Target, a carrier domain-containing protein from Streptomyces: MTSPVQTVREFILGRNPQLGQVPDDLDLIDSRAINSLAFVEFIFLLEEITGEAIDPEDVNLDDFRTVKAIEARFFEQKAAR

Starting antibody Fv, numbered sequentially along each chain: VH: EVQLQESGPGLVKPSQSLSLTCTVTGYSITSGNYWNWLRQLPGNKLEWMGYINYDGDTYYNPSLKRRISITRDTSKNQFFLQLNSVTTEDTATYYCARAEDGDKGTFYYWGQGTSVTVSS VL: DIQMTQTTSSLSASLGDRVTISCRASQDLYDYLNWYQQKPDGTVKLLIYYTSKLQSGVPSRFSGSGSGTDYSLTISNLDQDDIATYFCQQSVYLPPTFGGGTKLEIK

A model of the two together, with the target as the first chain:
Amino acid sequence: MTSPVQTVREFILGRNPQLGQVPDDLDLIDSRAINSLAFVEFIFLLEEITGEAIDPEDVNLDDFRTVKAIEARFFEQKAAR
Amino acid sequence: EVQLQESGPGLVKPSQSLSLTCTVTGYSITSGNYWNWLRQLPGNKLEWMGYINYDGDTYYNPSLKRRISITRDTSKNQFFLQLNSVTTEDTATYYCARAEDGDKGTFYYWGQGTSVTVSS
Amino acid sequence: DIQMTQTTSSLSASLGDRVTISCRASQDLYDYLNWYQQKPDGTVKLLIYYTSKLQSGVPSRFSGSGSGTDYSLTISNLDQDDIATYFCQQSVYLPPTFGGGTKLEIK
């Protein structure tokens, strides 16, 4: 089974033909790997992975800046039930 | 074990098209991965040319994008390079190579290479 | 495109020596730096990927290190089979780009 982080990488790779890899520290905003049109789809992907609704008022752009930030915000908190 | 083998003419005249075949054994080119062409120009200048992936999608080096076409024949497990309007600057050794899913820029398996000279 | 520089184009060493080949990138590679060996007959194989991971079948006397923009390949206990040209290559962006190569000769 593909991990949550790997699912996020595959989403980003599929929308960015100029990328060979998605490094954990790559700035996804500055590199335009996530843009406004893809953002809604990305939120739905994250809700599907986590099984929880995401309130837009509880997240900001920096939560999506790197794969590392995405993992910390959405995936590592899952393990701390 | 996966193997890649280049084939095609070793001599091409200027302004013609260069056509090469990569024959893949030990792995179906529709089962996964990225199927690439590279070349080595004089002076040890290795250049990535482009790929065709398992779904048939292509991506080309911008430096070549108006002259290059990569296609495949899935029934023969082969993929092809066509480079149009060649000049002597296209004289090189050409390689086919496989990159893996999730790592499009790392070439884990290479063909033996085939030398192509563009000359009148 | 990311420029890859190998400032040493050739070097000569003795059997049993340790050599280090340097590679510099024009921007951060996030450790996505590979090394390839090209034998005199033109055949190419992957030695090391992700800076320091050895490809299957590569002897442990090959090692890689570095970070950011500065990377190196070390070959210990040089053997006759190590006569080759060595290329660094970045895999973060397409087009993937290569260094100019370092030719190793055994004297």

All structures and outcomes here are a model's predictions, unverified by measurement.

Q: VH Gly105 grazes target Gly20, VL Leu94 rests against Gln18, Leu19 and Gly20 with a backbone hydrogen bond to Gln18, and VL Pro96 makes no lasting contact. I only have budget for variants that improve binding. Does VH Gly105→Ile with VL Leu94→Asp and Pro96→Ala qualify?

A: It doesn't; predicted binding falls sharply. No reliable complex emerges. Added bulk, lost hydrophobic contact or a loosened CDR-L3 could each be responsible.

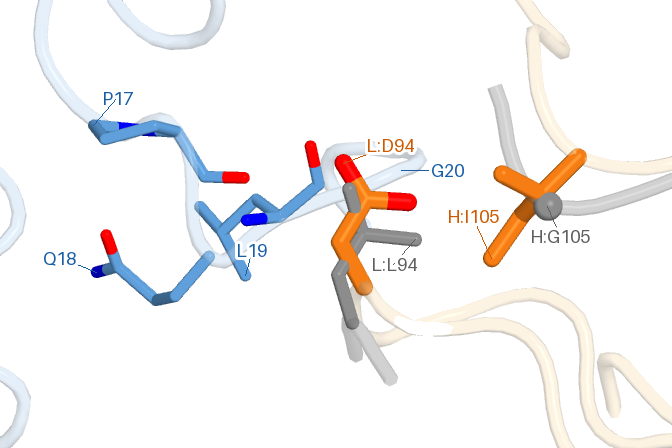
VL Leu94→Asp and VH Gly105→Ile by target Pro17 to Gly20, with old side chains gray, new ones orange and target residues blue. Throughout, dashed lines are the polar contacts of just the one model drawn; the text goes by what most predictions agree on, which may be fewer bonds.

Q: VH Lys104 hydrogen-bonds to the backbone of target Leu19 and Gly20, VL Tyr32 touches Gln21 and Pro23, and VL Leu94 lines Gln18 to Gly20. How do VH Lys104→Pro, VL Tyr32→Phe and VL Leu94→Ile together affect complex formation?

A: Complex formation is predicted to be disfavoured. Both VL replacements keep their contacts, but VH Pro104 merely leans on target Gly20. Proline lacks both a backbone NH and lysine's amine, making the lost hydrogen bonds a likely cause.

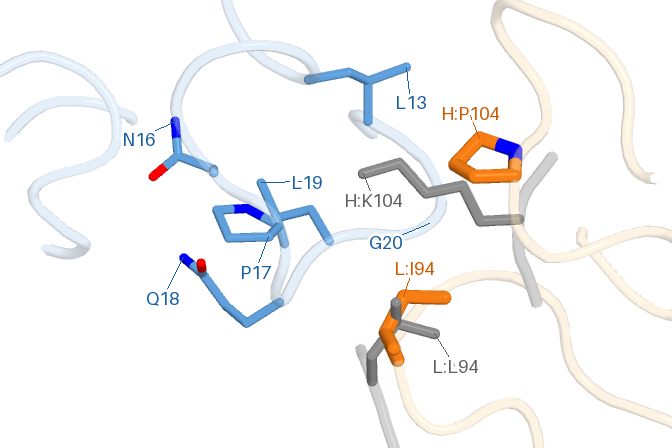
VL Leu94→Ile and VH Lys104→Pro near target Leu13 and Asn16 to Gly20.

Q: VL Tyr93, in CDR-L3, lies against target Leu19. I'm curious: does Tyr93→Phe leave the target bound more firmly than the parent sequence does?

A: No, about as firmly in the model. Phenylalanine keeps that contact, suggesting the hydroxyl adds little. The substitution is not retained.

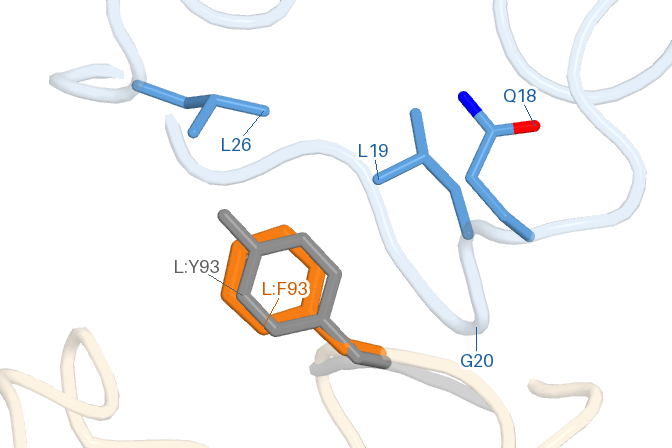
VL Tyr93→Phe beside target Gln18, Leu19, Gly20 and Leu26.

Q: VH Lys104 bonds to the backbone of target Leu19 and Gly20, while VL Tyr30 covers Pro23, Asp25 and Leu26. What is the binding consequence of VH Lys104→Arg with VL Tyr30→Glu?

A: Enhanced binding is predicted, and this becomes the parent sequence. VH Arg104 keeps lysine's bonds, reaches the backbone of target Leu13 and Asn16, and rests on Leu13. VL Glu30 touches only Pro23. VH Tyr34 and Tyr54 gain hydrogen bonds to target Glu10, while VH Tyr59 loses Gln18. Arginine's branched guanidinium group plausibly suits the carbonyls exposed where the target helix ends, though neither substitution is tested alone.

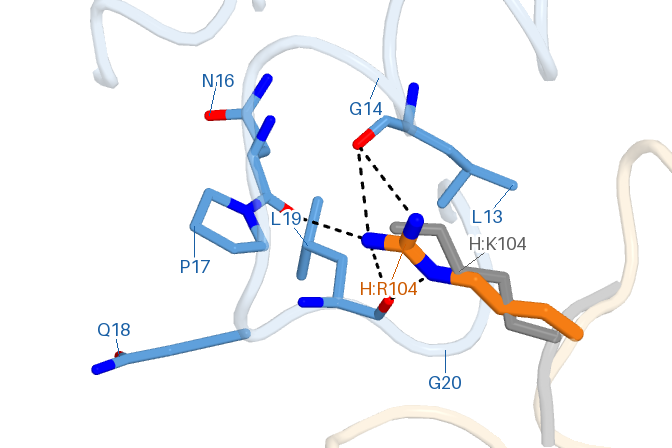
VH Lys104→Arg near target Leu13, Asn16 and Leu19, with the old binder laid onto the new pose.

Q: VH Tyr34, in CDR-H1, touches and hydrogen-bonds to target Glu10, and VL Leu94 lines Gln18 to Gly20. How does a variant with VH Tyr34→Arg and VL Leu94→Ile bind compared with the parent sequence?

A: It is predicted to bind far more weakly, with no dependable placement on the target. Arginine could complement Glu10 in charge, but may lack the fit of the tyrosine ring. The two substitutions cannot be separated here.

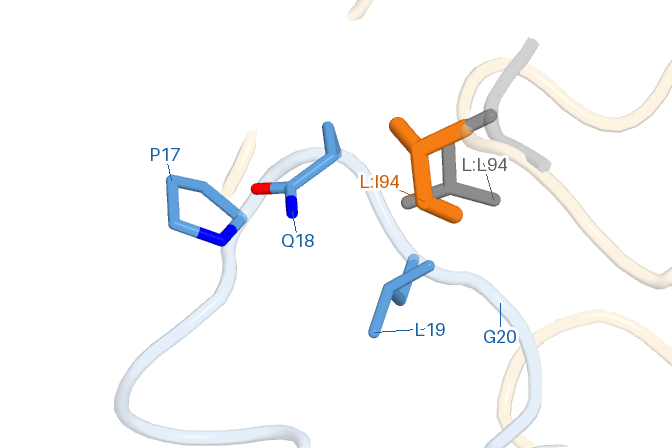
VL Leu94→Ile beside target Pro17 to Gly20.

Q: VH Tyr59 touches target Pro17, VH Arg104 bonds to the backbone between Leu13 and Gly20, and VL Leu94 adjoins Gln18 to Gly20. Would switching to VH Tyr59→Ser, VH Arg104→Met and VL Leu94→Trp improve our hit?

A: No, a large predicted setback, and the arrangement of the complex becomes uncertain. Serine removes a ring, methionine cannot donate arginine's hydrogen bonds, and tryptophan may crowd the target loop. Any of these could contribute.

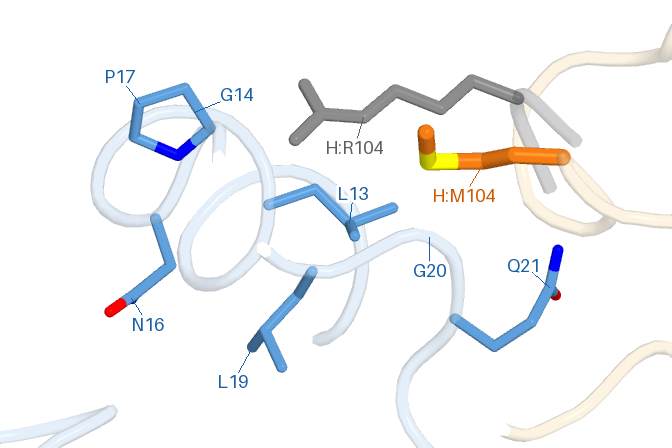
VH Arg104→Met near target Leu13, Asn16, Pro17, Leu19 and Gly20.

Q: The backbone of VH Gly102 bonds to target Glu10 and Gln21, that of VL Val92 bonds to Gly20 and Gln21, and VL Tyr93 touches Leu19. Does VH Gly102→Gln with VL Val92→His and Tyr93→Phe earn a place in a budget reserved for better binders?

A: It doesn't; predicted binding drops steeply, and no convincing complex forms. VL Tyr93→Phe was neutral earlier, so suspicion falls on the other two. Larger side chains may obstruct the close approach that backbone bonds require.

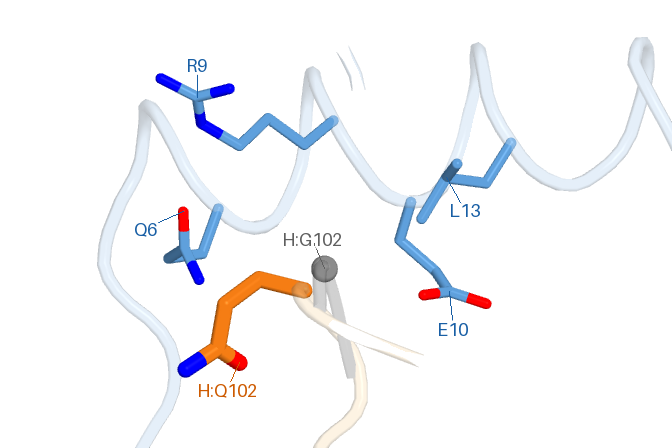
VH Gly102→Gln near target Gln6, Arg9, Glu10 and Leu13, with the variant laid onto the earlier design's pose.

Q: VL Tyr32, in CDR-L1, sits against target Gln21 and Pro23. What does Tyr32→Leu do to complex formation?

A: Complex formation is predicted to be favoured, and the substitution joins the parent sequence. Leucine keeps both contacts. VH Asp103 now touches target Gln21 and VL Tyr50 hydrogen-bonds to Asp24, although VL Leu94 loses Leu19. The smaller hydrophobic side chain may let neighbouring loops settle closer.

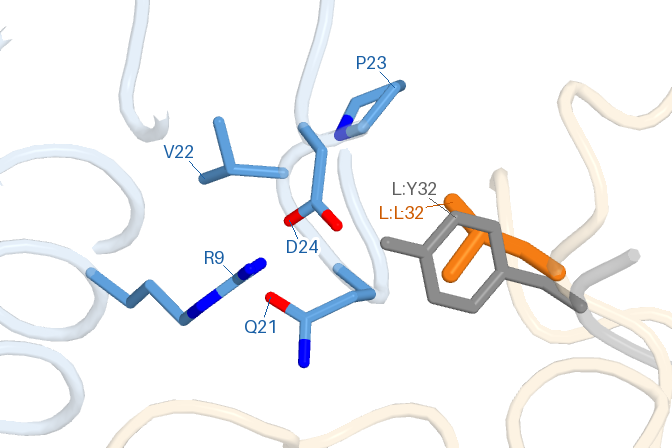
VL Tyr32→Leu beside target Gln21 to Asp24.

Q: VH Tyr54 hydrogen-bonds to target Glu10, and VH Arg104 to the backbone of Leu13, Asn16, Pro17, Leu19 and Gly20. Is the target held more firmly after VH Tyr54→Leu with Arg104→Tyr?

A: No, far less firmly by prediction, and the model cannot place the binder reliably. Leucine has no hydroxyl to offer Glu10, and tyrosine is unlikely to reproduce arginine's fan of hydrogen bonds.

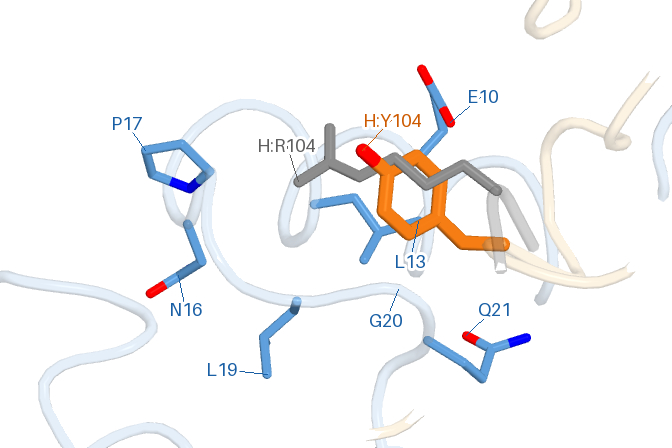
VH Arg104→Tyr near target Leu13, Asn16, Pro17 and Leu19, with the variant laid onto the earlier design's pose.

Q: VH Ala99 has no lasting target contact, VH Asp101 sits against the similarly charged Glu10, and VL Val92 shares a backbone bond with Gly20. In short, what do VH Ala99→Ser, VH Asp101→Lys and VL Val92→Ile do to binding?

A: They enhance predicted binding, and all three carry forward. VH Lys101 still touches target Glu10, and its backbone bonds to Gln6. VL Ile92 keeps its bond and reaches Pro23, while VH Ser99 stays off the target. VH Tyr54 adds contact with Glu10, but VL Tyr50 loses its bond to the Asp24 side chain. Relieved repulsion and extra hydrophobic contact are plausible reasons, with individual shares unknown.

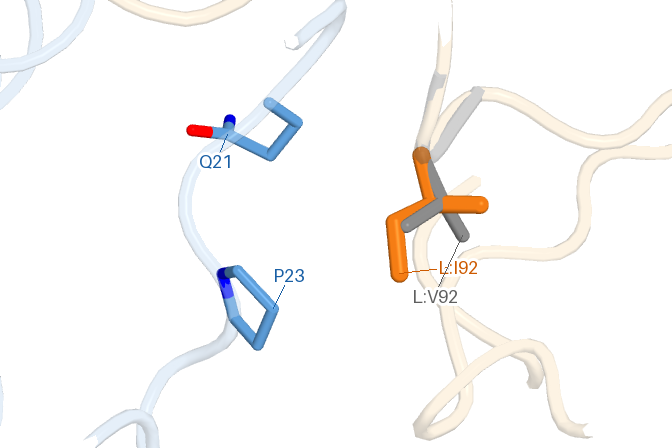
VL Val92→Ile beside target Gln21 and Pro23.

Q: VH Arg104 bonds along the target backbone from Leu13 to Gly20, and VL Leu32 touches Gln21 and Pro23. How does binding with VH Arg104→Pro and VL Leu32→Tyr compare with the parent sequence?

A: It is predicted to be far weaker. VH Pro104 retains only a contact with target Gly20, and neighbouring VH Gly105 loses its backbone bond there. VL Tyr32 keeps leucine's contacts, but VL Glu30 ends up near the acidic target Asp25. Losing arginine's bonds while undoing a helpful substitution probably explains the fall.

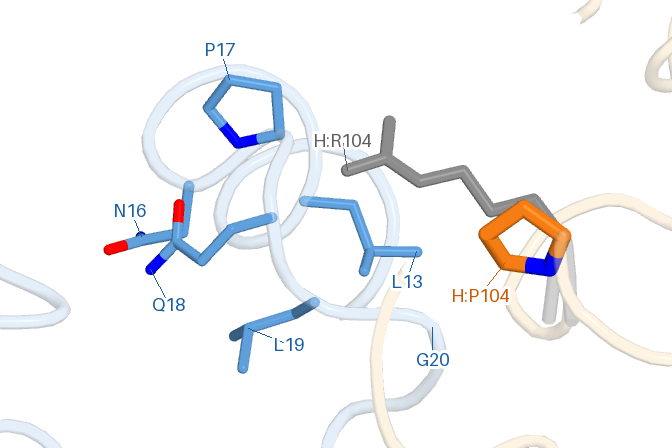
VH Arg104→Pro near target Leu13 and Asn16 to Gly20.

Q: VL Leu32 touches target Gln21 and Pro23, VL Ser91 shares a backbone bond with Gln21, and VL Tyr93 rests on Gln18 and Leu19. Would VL Leu32→Phe, Ser91→Asn and Tyr93→Glu together improve our hit?

A: No, the prediction is a major setback. VL Phe32 keeps its contacts, but Asn91 and Glu93 only skim the target loop. Bonds from VH Lys101 to Gln6 and VL Tyr50 to Asp24 also disappear. A poorly seated CDR-L3 may loosen the wider interface.

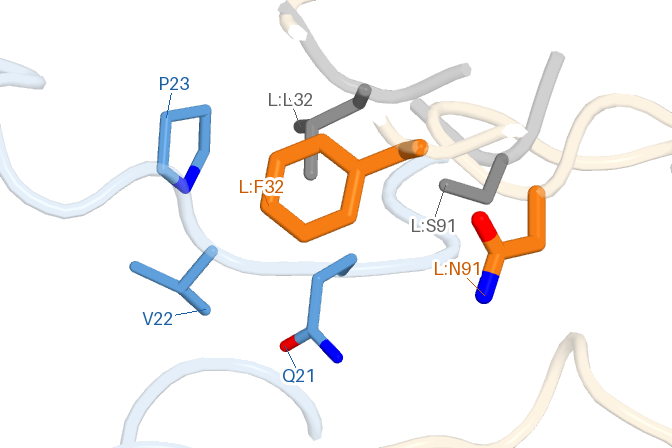
VL Leu32→Phe and Ser91→Asn beside target Gln21, Val22 and Pro23.

Q: VL Leu94 touches target Gly20 and shares a backbone bond with Gln18. If only improvements get funded, does Leu94→Ile qualify?

A: It doesn't; predicted binding is essentially flat, so leucine stays. Isoleucine keeps both interactions and adds contact with target Gln18, while VH Arg104 loses its bond to Pro17. This tolerance suggests that the accompanying substitutions caused the earlier losses involving VL Leu94→Ile.

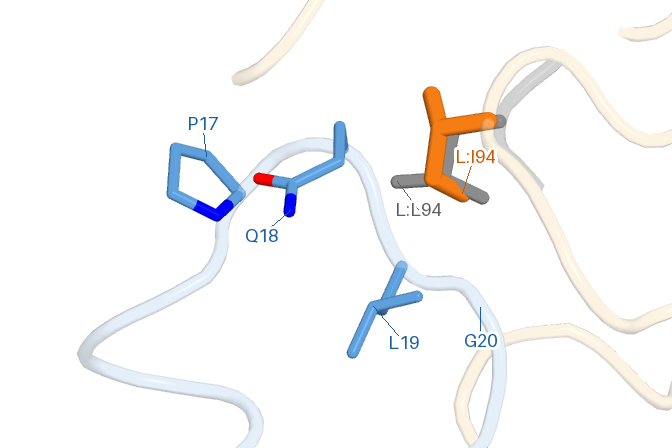
VL Leu94→Ile next to target Pro17 to Gly20.

Q: VH Lys101 engages target Gln6 and Glu10, VH Arg104 bonds to the backbone from Leu13 to Gly20, and VL Glu30 touches Pro23. What happens to complex formation with VH Lys101→Asp, VH Arg104→Pro and VL Glu30→Tyr?

A: It is predicted to be strongly disfavoured. VH Asp101 again puts negative charge beside target Glu10, and VH Pro104 touches Leu13 and Gly20 without hydrogen bonding. VL Tyr30 keeps the Pro23 contact. The VH changes are the likelier causes.

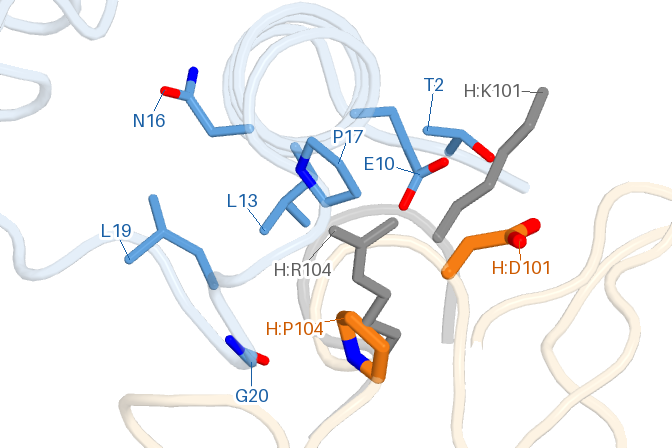
VH Arg104→Pro and Lys101→Asp near target Glu10, Leu13, Leu19 and Gly20.

Q: VH Tyr59 touches target Pro17, the backbone of VH Gly102 bonds to Glu10 and Gln21, and VH Asp103 also bonds to Gln21. Do VH Tyr59→Ile, Gly102→Lys and Asp103→His leave the target more firmly bound?

A: No, much less firmly according to the model, which finds no trustworthy arrangement. Both variants that enlarge VH Gly102 fare badly, hinting at limited room, although each carries other substitutions.

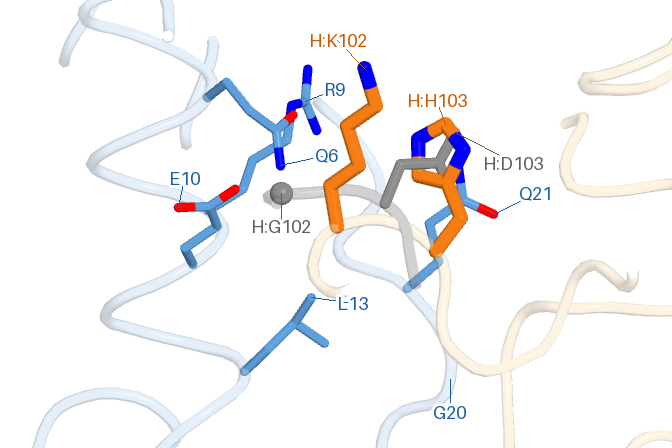
VH Gly102→Lys and Asp103→His near target Gln6, Arg9, Glu10, Leu13 and Gln21.

The best design carries VH Ala99→Ser, Asp101→Lys and Lys104→Arg with VL Tyr30→Glu, Tyr32→Leu and Val92→Ile. It is predicted to bind far better than the starting antibody, through a confidently modelled interface.

Final sequence: VH: EVQLQESGPGLVKPSQSLSLTCTVTGYSITSGNYWNWLRQLPGNKLEWMGYINYDGDTYYNPSLKRRISITRDTSKNQFFLQLNSVTTEDTATYYCARSEKGDRGTFYYWGQGTSVTVSS VL: DIQMTQTTSSLSASLGDRVTISCRASQDLEDLLNWYQQKPDGTVKLLIYYTSKLQSGVPSRFSGSGSGTDYSLTISNLDQDDIATYFCQQSIYLPPTFGGGTKLEIK

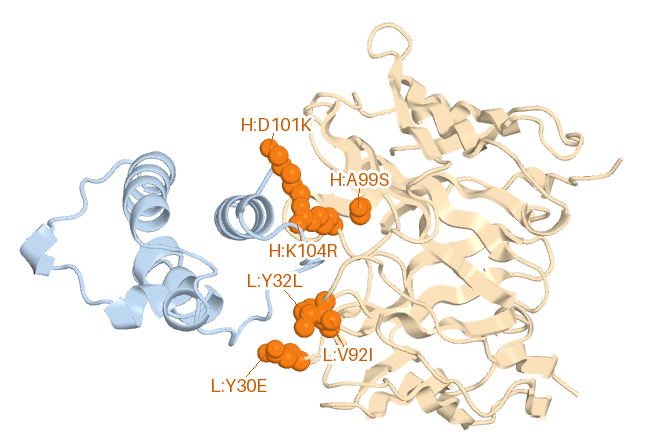
The final complex, with the target pale blue, the binder pale orange and side chains that differ from the start as orange spheres.

Against this target, the predictions favour hydrogen bonds to the exposed backbone where the helix gives way to a loop, from Leu13 to Gln21. Arginine at VH 104 supplies side-chain donors, while the backbones of VH Gly102 and Gly105 and VL Ser91, Ile92 and Leu94 help secure the loop. Around target Glu10, the favoured arrangement has tyrosines at VH 34 and 54 and lysine rather than aspartate at VH 101.

Target Pro23 appears to suit medium aliphatic side chains, namely leucine at VL 32 and isoleucine at VL 92. Tyrosine or phenylalanine serves at VL 93, and leucine or isoleucine at VL 94. VH Tyr59 against Pro17, VH Asp103 at Gln21 and VL Tyr50 at Asp24 round out the interface.

The predictions discourage proline, methionine or tyrosine at VH 104, bulk in place of the CDR-H3 glycines, and acidic residues at VL 93 or 94. These warnings all come from combined substitutions, so the blame on any single position remains an inference.